The target is a TLDc domain-containing protein from Bdelloidea.

Target sequence: MRGGTLLCADYQMKLNDFYGNARQKWKLIYKGTEDGFSGEDFHRCSDNEGPTMTIIQTKDDNYLFGGYSEISWKRDGYFRRDPAAFLFTLTNAHGIQPTKFFKNSDDTFSVGHTKNSGPYFGGVVQDEKHLCDFRICNNAHILQGSTSDFPTAYIDTTEKGERLFAGEKNFLVEEIEVYKLEDEDKEEAQNEDEETLENKDEDEAENEDEDGSDR

Starting nanobody sequence: EVQLVESGGGLVQPGGSLRLSCAASGFTFSDNEMGWFRQAPGQEREFVAWIYSKSGTTYYSDSAKGRFTISRDNAKNTVYLQMNSLKPEDTGVYFCAKLQLSKSTGKYYFSWGQGTQVTVSS

The predicted pose of the binder on its target:
């Protein structure tokens, strides 16, 4: 994963194993300490960039976790289905080895395209509550609004629940890194943003959560 | 009420095969995600395999991939785990799992069967 500082070589290989391609290359497109920690900064750098890998480092304990989204990030206020999405932990408070968490079903929402927050994985609306597997709040380095209700849309194969990712339900963020698939070289490489059919015809029409903003 | 009854466990030699079954009742089987977990003595329960209700997409743990196959038969309300090339480290109690939504919390959790013992030993 080029351009980032969060991942040692072993964790980069593990994330490629989770992705399903040991030779996949990734390019850093967003880093909180360089680009800013607001939801606007995340979306400015990360929206419409195709498939992305998101890495979160917690403050103080430096736990590493994140998620993969195959669809492009957006800020249109909808929850989206992405059956290829997954979450992961690399380091955690429980001593659990690096673990991938796949979607619990085809039908649950995978990501939230909020207007004013950072990465938002999951999305269950129950009794007017919006639950997430995890979400990163606006200015997450100084505001303790980042949270987990894990599990909601992804399978918790560890059974540790909402304290799996950060060791606590609410947490502060030390660093965020977002990577996109790196383009192949030269004239045969095509970095075409083909989100139009998938993002337009299937997912947007089914996501009726009119939250628009998650603060 | 949800009931999950595992069967098909037993003693088998390394390299052998077993087929586990989980008979399900008390819910609409064809609408529900199903899986298998296992627990070795003195260890926490670990994921083995998962199958979606609609697409039939499957997922496996690293230790199961390539050797185990999860399948379902909606007409019989049964989920299966075909286990091939068994190893001593596959020894444990195998649990059928059903994904369950808690209406009071909005979170998903598992309903479990009682388990079936699998022992791989020479």
């Amino acid at each position: 994963m080029r351009g980032g500082t969060l991942l040692c070589a072993d964790y980069q290989m593990k994330l490629n194993d989770f992705y399903g391609n040991a030779r996949q290359k990734w390019k850093l497109i967003y880093k909180g300490t360089e680009d800013g920690f607001s939801g606007e900064d995340f979306h400015r750098c990360s929206d419409n960039e195709g498939p992305t890998m998101t890495i979160i480092q917690t403050k103080d304990d430096n736990y590493l976790f994140g998620g993969y989204s195959e669809i492009s990030w957006k800020r249109d206020g909808y929850f989206r289905r992405d059956p290829a999405a997954f979450l992961f932990t690399l380091t955690n408070a429980h001593g659990i080895q690096p673990t991938k968490f796949f979607k619990n079903s085809d039908d649950t929402f995978s990501v939230g395209h909020t207007k004013n927050s950072g990465p938002y994985f999951g999305g269950v609306v129950q009794d007017e509550k919006h639950l997430c597997d995890f979400r990163i709040c606006n200015n997450a380095h100084i505001l303790q609004g980042s949270t987990s209700d894990f599990p909601t849309a992804y399978i918790d194969t560890t059974e540790k629940g909402e304290r799996l990712f950060a060791g606590e339900k609410n947490f502060l963020v030390e660093e965020i890194e977002v990577y996109k698939l790196e383009d192949e070289d030269k004239e045969e490489a095509q970095n075409e943003d083909e989100e139009t059919l998938e993002n337009k015809d299937e997912d947007e029409a089914e996501n009726e959560d009119e939250d628009g903003s998650d603060r | 009420e949800v009931q999950l009854v595992e069967s098909g466990g037993g003693l088998v030699q390394p390299g052998g095969s077993l087929r586990l079954s989980c008979a399900a009742s008390g819910f609409t089987f064809s609408d529900n995600e199903m899986g298998w977990f296992r627990q070795a003595p003195g260890q926490e329960r670990e994921f083995v395999a998962w199958i979606y209700s609609k697409s039939g997409t499957t997922y496996y743990s690293d230790s199961a991939k390539g050797r185990f196959t999860i399948s379902r038969d909606n007409a019989k309300n049964t989920v299966y785990l075909q286990m091939n090339s068994l190893k001593p480290e596959d020894t444990g109690v195998y649990f059928c799992a059903k994904l369950q939504l808690s209406k009071s919390t909005g979170k998903y959790y598992f309903s479990w069967g009682q388990g079936t013992q699998v022992t791989v030993s020479s």

All structures and binding effects here are computational predictions, not experimental measurements.

## Candidate 1: Y52S and F110L

The binder's Y52, in CDR2, lies along target residues K103 to D106 and hydrogen-bonds to the K103 backbone. F110, in CDR3, rests on target I155. Predicted binding under Y52S and F110L is severely impaired, and the starting design remains the incumbent.

No reliable pose emerges. Serine may be too small to cover the target loop, but the two replacements cannot be judged separately here.

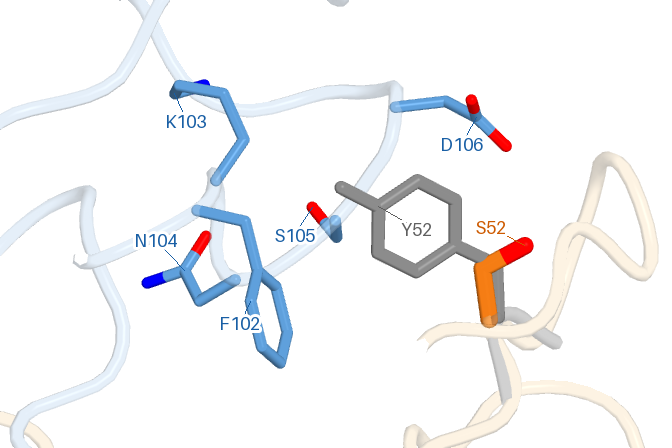
Y52S laid onto the earlier pose, with the old side chain gray, the new one orange and target F102 to D106 blue. Here and below, any dashes link polar atoms that lie close in one sampled model; the discussion ignores those that don't recur across predictions.

## Candidate 2: G106L and F110L

In CDR3, G106 only grazes target V124, Q126 and L131, while F110 meets target I155. Relative to the incumbent, the two leucines strengthen the predicted association, and both are carried forward.

L106 lies against target Q126, K129 and L131, and L110 keeps the I155 contact. Added coverage of the target's strands plausibly outweighs the loss of framework salt bridges to target E159 and K160, though either replacement could contribute.

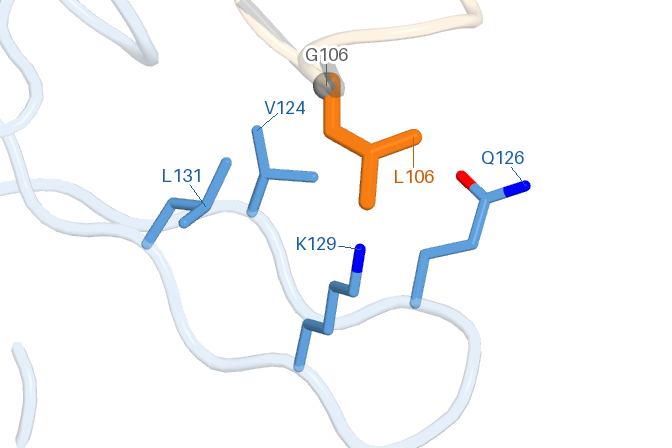
G106L beside target V124, Q126, K129 and L131.

## Candidate 3: K107F and Y109L

K107, in CDR3, touches target D149 and P151 and forms a salt bridge with target E162. Nearby Y109 also leans on that proline. Modelled binding after these replacements moves sharply downward, and the incumbent stays.

L109 still reaches target P151, but F107 retains only the D149 contact. Losing the charge pair on this acidic patch is the likeliest cause.

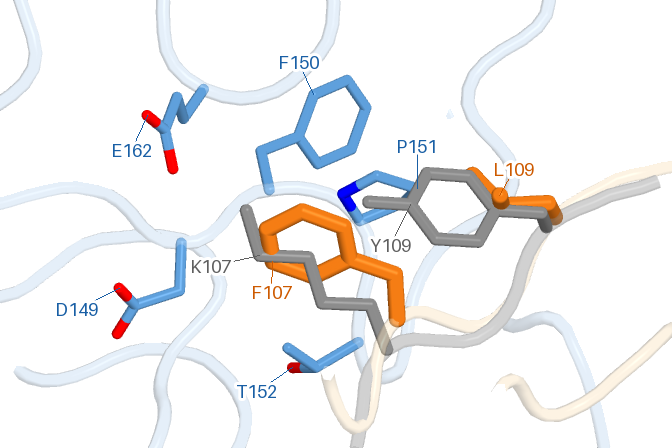
K107F and Y109L with target D149 to T152 and E162.

## Candidate 4: L110Y

The binder's L110 makes a nonpolar contact with target I155. Under L110Y, binding is predicted to be greatly impaired, so leucine stays.

The tyrosine leaves I155 and hydrogen-bonds to the target's D156 backbone. The framework salt bridges return, but binder F37 loses target T157 and binder Y59 loses target P83. The larger, more polar side chain may disturb how the nanobody sits.

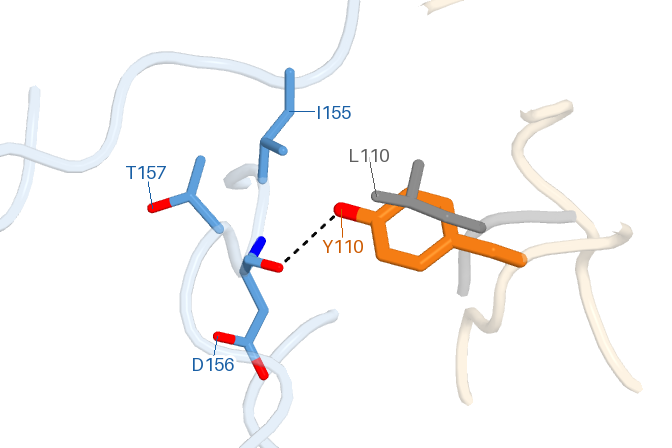
L110Y near target I155, D156 and T157.

## Candidate 5: W50L and K107N

W50, in CDR2, hydrogen-bonds to the target's N104 backbone and covers its I155. Binder K107 contacts target D149, P151 and E162. Relative to the incumbent, the pair greatly weakens the computed association and is dropped.

The nanobody cannot be placed with confidence. Leucine lacks the indole's hydrogen-bond donor and asparagine lacks lysine's charge, so either loss could matter.

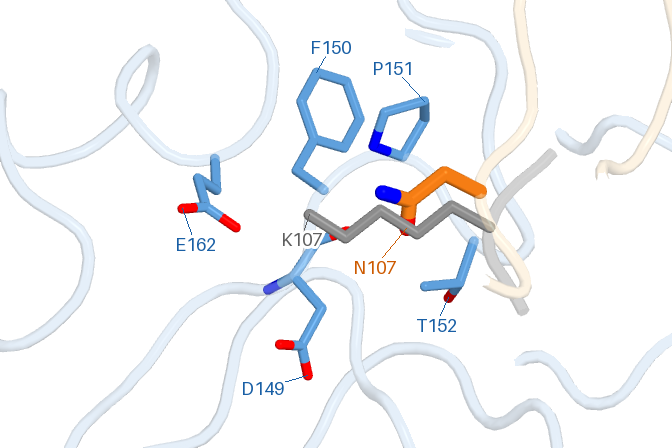
K107N with target D149 to T152 and E162.

## Candidate 6: K107Y

This replacement changes only the binder lysine that pairs with target E162 and touches D149 and P151. Predicted binding moves far below the incumbent's, and lysine is retained.

Y107 touches target D149 and hydrogen-bonds to E162, but neither it nor binder Y109 now rests on target P151. A neutral hydrogen bond appears to be a poor substitute for lysine's charge and fit.

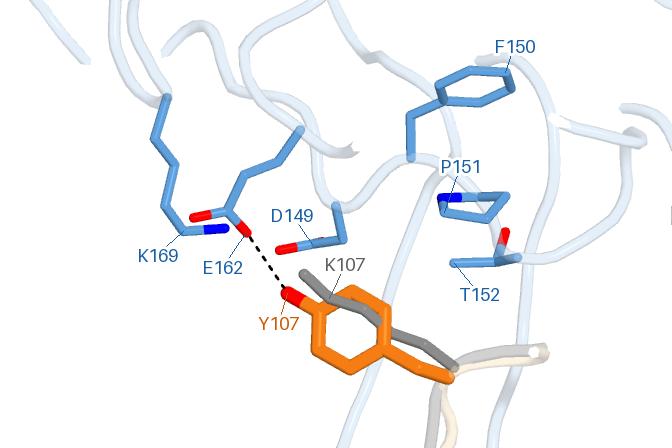
K107Y among target D149 to T152, E162 and K169.

## Candidate 7: Y108F

Y108, in CDR3, sits against target T108, V124 and T152 and shares a backbone hydrogen bond with target P151. Predicted binding under Y108F is essentially preserved, and the incumbent stays.

Phenylalanine keeps all of these contacts except T152, suggesting that the hydroxyl adds little.

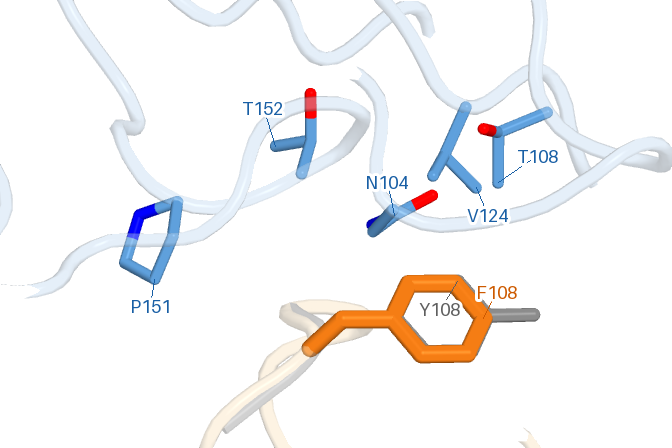
Y108F with target N104, T108, V124, P151 and T152.

## Candidate 8: K54N and L106G

K54, in CDR2, forms a salt bridge with target D107, while binder L106 covers target Q126, K129 and L131. Relative to the incumbent, these replacements weaken the modelled association considerably, and neither is kept.

N54 hydrogen-bonds to target D107, and the G106 backbone to target Q126. These bonds probably cannot repay the loss of a charge pair and leucine's packing, although each loss's share is unknown.

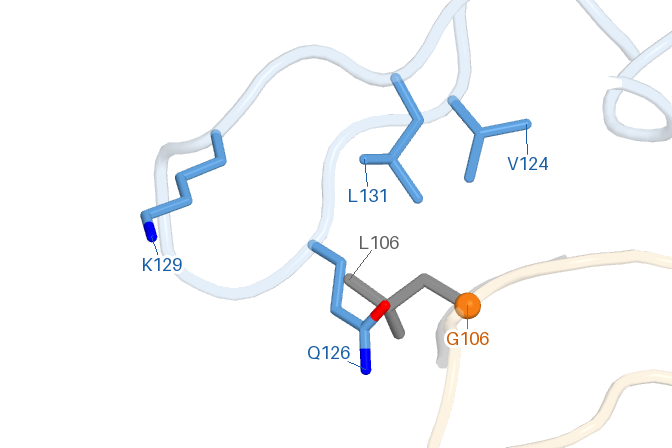
L106G beside target V124, Q126, K129 and L131.

## Candidate 9: K107N and Y109F

Binder K107 and Y109 both touch target P151, and the lysine also engages target D149 and E162. Computed binding after the replacements moves downward, leaving the incumbent in place.

N107 hydrogen-bonds to the target backbone at D149 and P151, while F109 has no lasting contact. The missing salt bridge is again a plausible cause, possibly compounded by the change at 109.

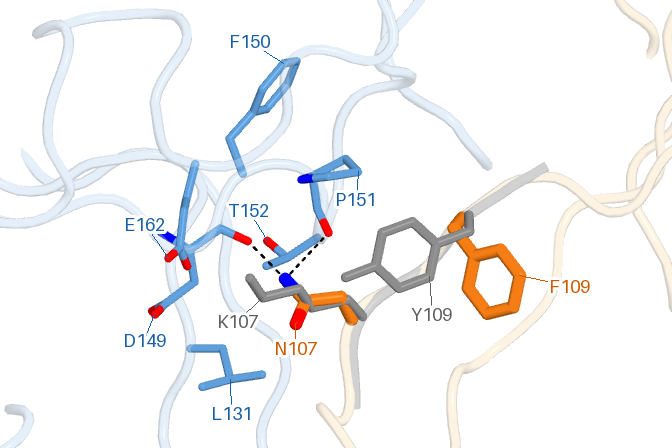
K107N and Y109F with target L131, D149 to T152 and E162.

## Candidate 10: K54F

The binder's K54 lies against target D107 and pairs with its charge. Under K54F, predicted binding is heavily impaired, so lysine stays.

Phenylalanine merely brushes target D106, and binder K107 and Y109 lose their hold on target P151. A nonpolar ring seems poorly suited to these adjacent aspartates.

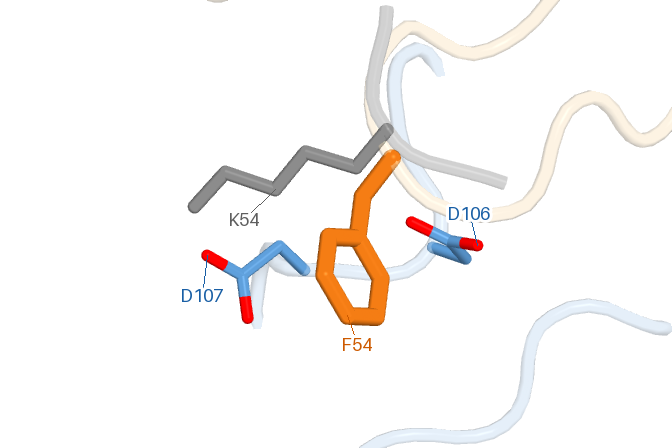
K54F near target D106 and D107.

## Candidate 11: Y52L

Binder Y52 spans target K103 to D106 and hydrogen-bonds to the K103 backbone. Relative to the incumbent, Y52L strengthens the predicted association and is carried forward.

Leucine touches only target S105 and D106, but its neighbors gain: binder E33 hydrogen-bonds to S105, and binder K54 adds packing and a backbone hydrogen bond with D106. A medium-sized nonpolar side chain may let CDR2 settle closer while still covering the loop.

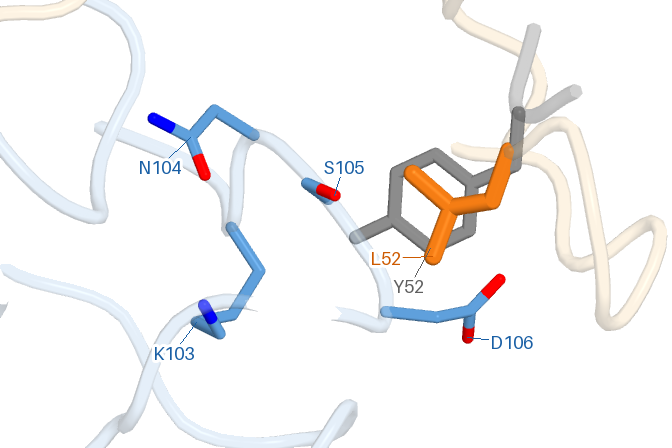
Y52L along target K103 to D106.

## Candidate 12: S53T and K107V

S53, in CDR2, has only a glancing contact with target D106, while binder K107 engages target D149, P151 and E162. Modelled binding moves downward from the incumbent's, and the pair is set aside.

T53 remains marginal, and V107 only skims target L131, D149, P151 and T152. Valine's lack of reach and charge is the more likely explanation.

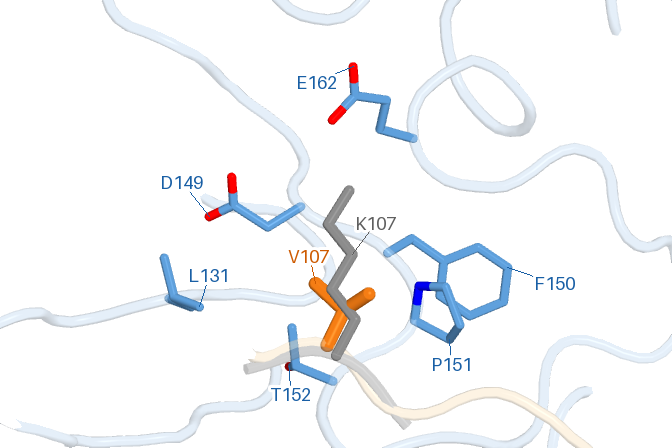
K107V with target L131, D149 to T152 and E162.

## Candidate 13: Y59I

Y59, in CDR2, rests on target F102 and K103 and hydrogen-bonds to the target's P83 backbone. Binding under Y59I is predicted to be impaired, so tyrosine stays.

Isoleucine keeps only the F102 contact, and binder D62 now sits near the like-charged target D17. The site appears to use both tyrosine's ring and its hydroxyl.

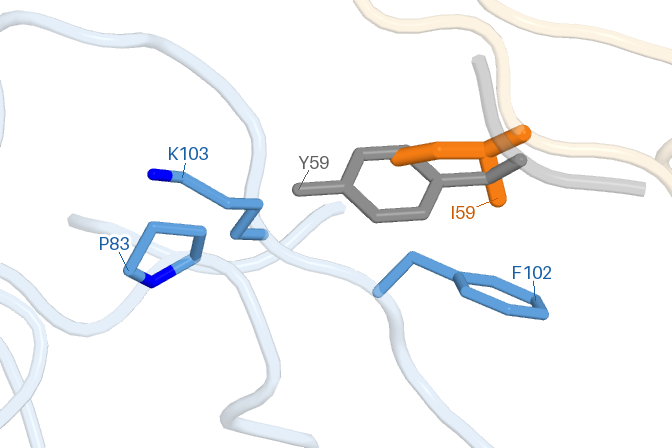
Y59I beside target P83, F102 and K103.

## Candidate 14: E33R and Y109F

E33, in CDR1, touches and hydrogen-bonds to target S105 but lies near the negative target D106. Binder Y109 meets target P151. Relative to the incumbent, the replacements greatly weaken the predicted association and are discarded.

There is no dependable pose to explain this. Arginine might be too bulky despite its complementary charge, but its effect cannot be separated from that of Y109F.

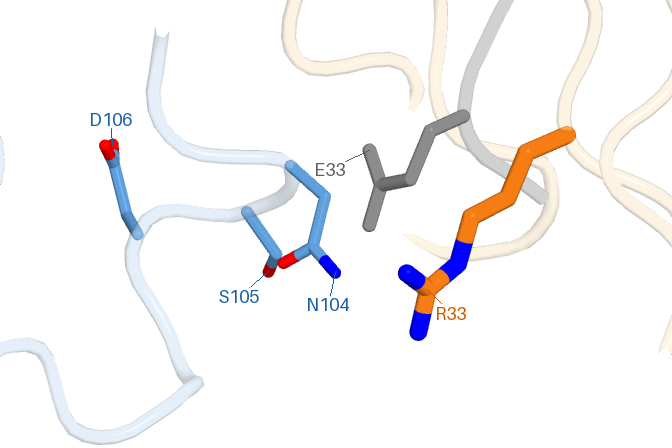
E33R with target N104, S105 and D106.

## Candidate 15: L99S and L106V

In CDR3, L99 contacts target N104, and L106 contacts target Q126 and K129. With both shortened, computed binding moves steeply downward, and the incumbent stands.

S99 makes no steady contact, whereas V106 still reaches target Q126 and L131. This suggests a costly gap at 99, although valine may contribute.

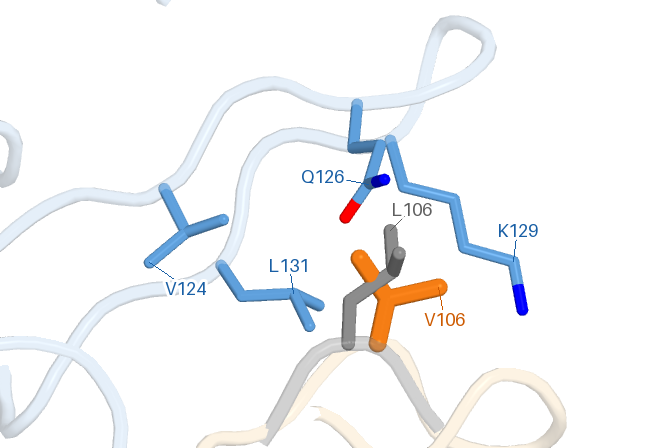
L106V beside target V124, Q126, K129 and L131.

## Candidate 16: Y108D

Binder Y108 sets its ring against target T108 and V124, and its backbone bonds to target P151. Predicted binding under Y108D is severely impaired, and tyrosine is kept.

Aspartate finds no stable partner and the pose shifts, with binder F37 and Y59 losing contacts too. Given that phenylalanine is tolerated, the ring probably anchors CDR3.

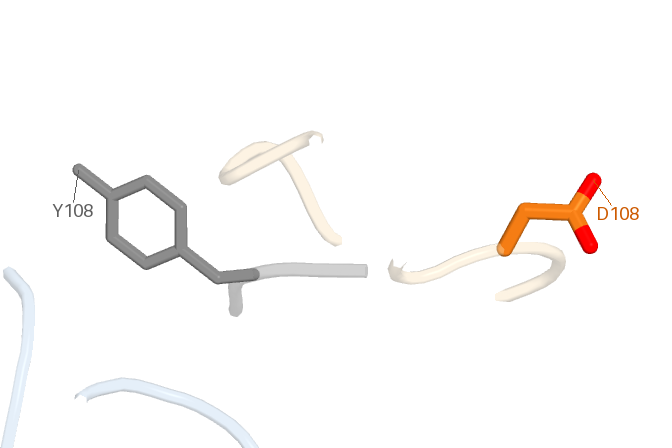
Y108D with the old binder laid onto the new pose and no target residue close enough to draw.

## Candidate 17: Y59E and T105W

Binder Y59 engages target P83, F102 and K103, while T105, in CDR3, scarcely reaches target L131. Relative to the incumbent, the pair sharply weakens the modelled association and is not adopted.

E59 retains only target F102, W105 adds no firm contact, and binder K107 slips off target P151. Losing the tyrosine probably hurts again, and the added charge or bulk may deepen the loss.

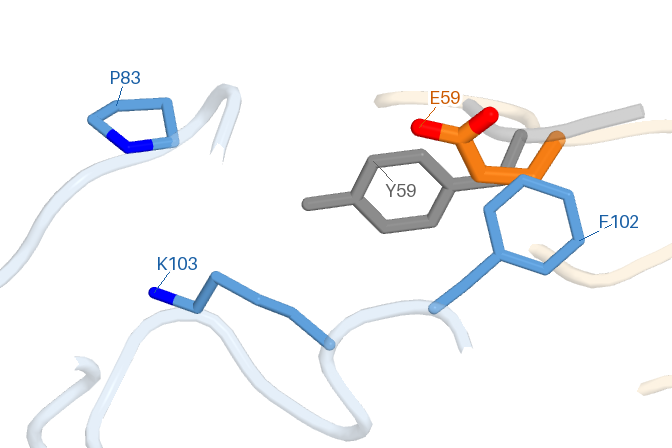
Y59E beside target P83, F102 and K103.

## Candidate 18: E33S and T57I

Binder E33 hydrogen-bonds to target S105, close to the like-charged D106. T57, in CDR2, has no consistent target contact. Predicted binding after these replacements moves upward from the incumbent's, and both are kept.

S33 hydrogen-bonds to the target's N104 backbone, and I57 rests on target P83. Relief of charge repulsion and new nonpolar contact could each account for the gain.

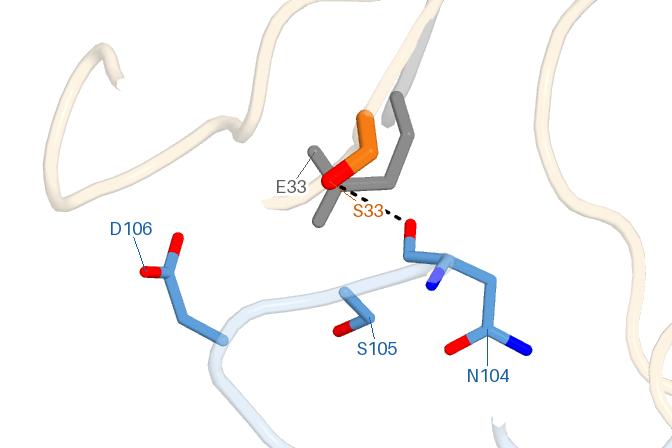
E33S with target N104, S105 and D106.

## The resulting design

Candidate 18 is the best overall, carrying E33S, Y52L, T57I, G106L and F110L. Its interface is confidently modelled, and its predicted binding is far better than the starting design's.

Final sequence: EVQLVESGGGLVQPGGSLRLSCAASGFTFSDNSMGWFRQAPGQEREFVAWILSKSGITYYSDSAKGRFTISRDNAKNTVYLQMNSLKPEDTGVYFCAKLQLSKSTLKYYLSWGQGTQVTVSS

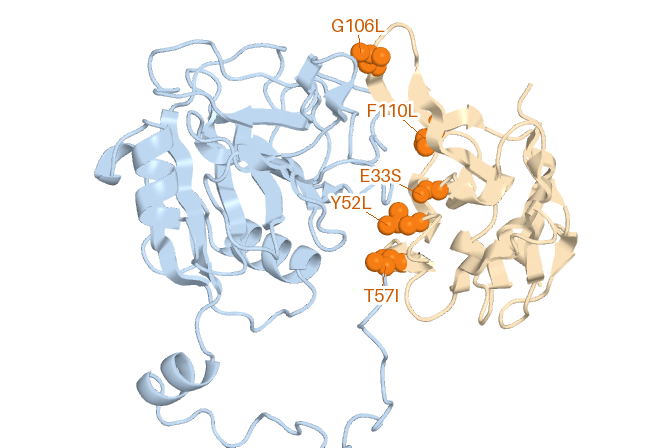
The final complex, with the target pale blue, the binder pale orange and side chains that differ from the start as orange spheres.

## What the predictions favor

Along the target's F102 to D107 loop, the predictions favor leucine at binder position 52, a positive charge at 54 and tyrosine at 59. Small, neutral S33 and nonpolar I57 are favored as a pair. Binder W50 and L99 both meet target N104 and seem worth keeping, although neither is tested alone. Framework F37 and F47 cover target T157 and remain untested.

In CDR3, the predictions favor lysine at 107, opposite target E162, and an aromatic ring at 108, against target T108 and V124. Leucines at 106 and 110 are favored together, and Y109 supplies contact with target P151.

They argue against removing the charge at binder 54 or 107, giving up the ring at 59 or 108, and placing tyrosine at 110. Serine at 52 or 99 and arginine at 33 are suspect, on evidence from paired replacements only. An added hydrogen bond or framework salt bridge is no assurance of stronger predicted binding when it comes at the expense of packing or charge pairing in the CDRs.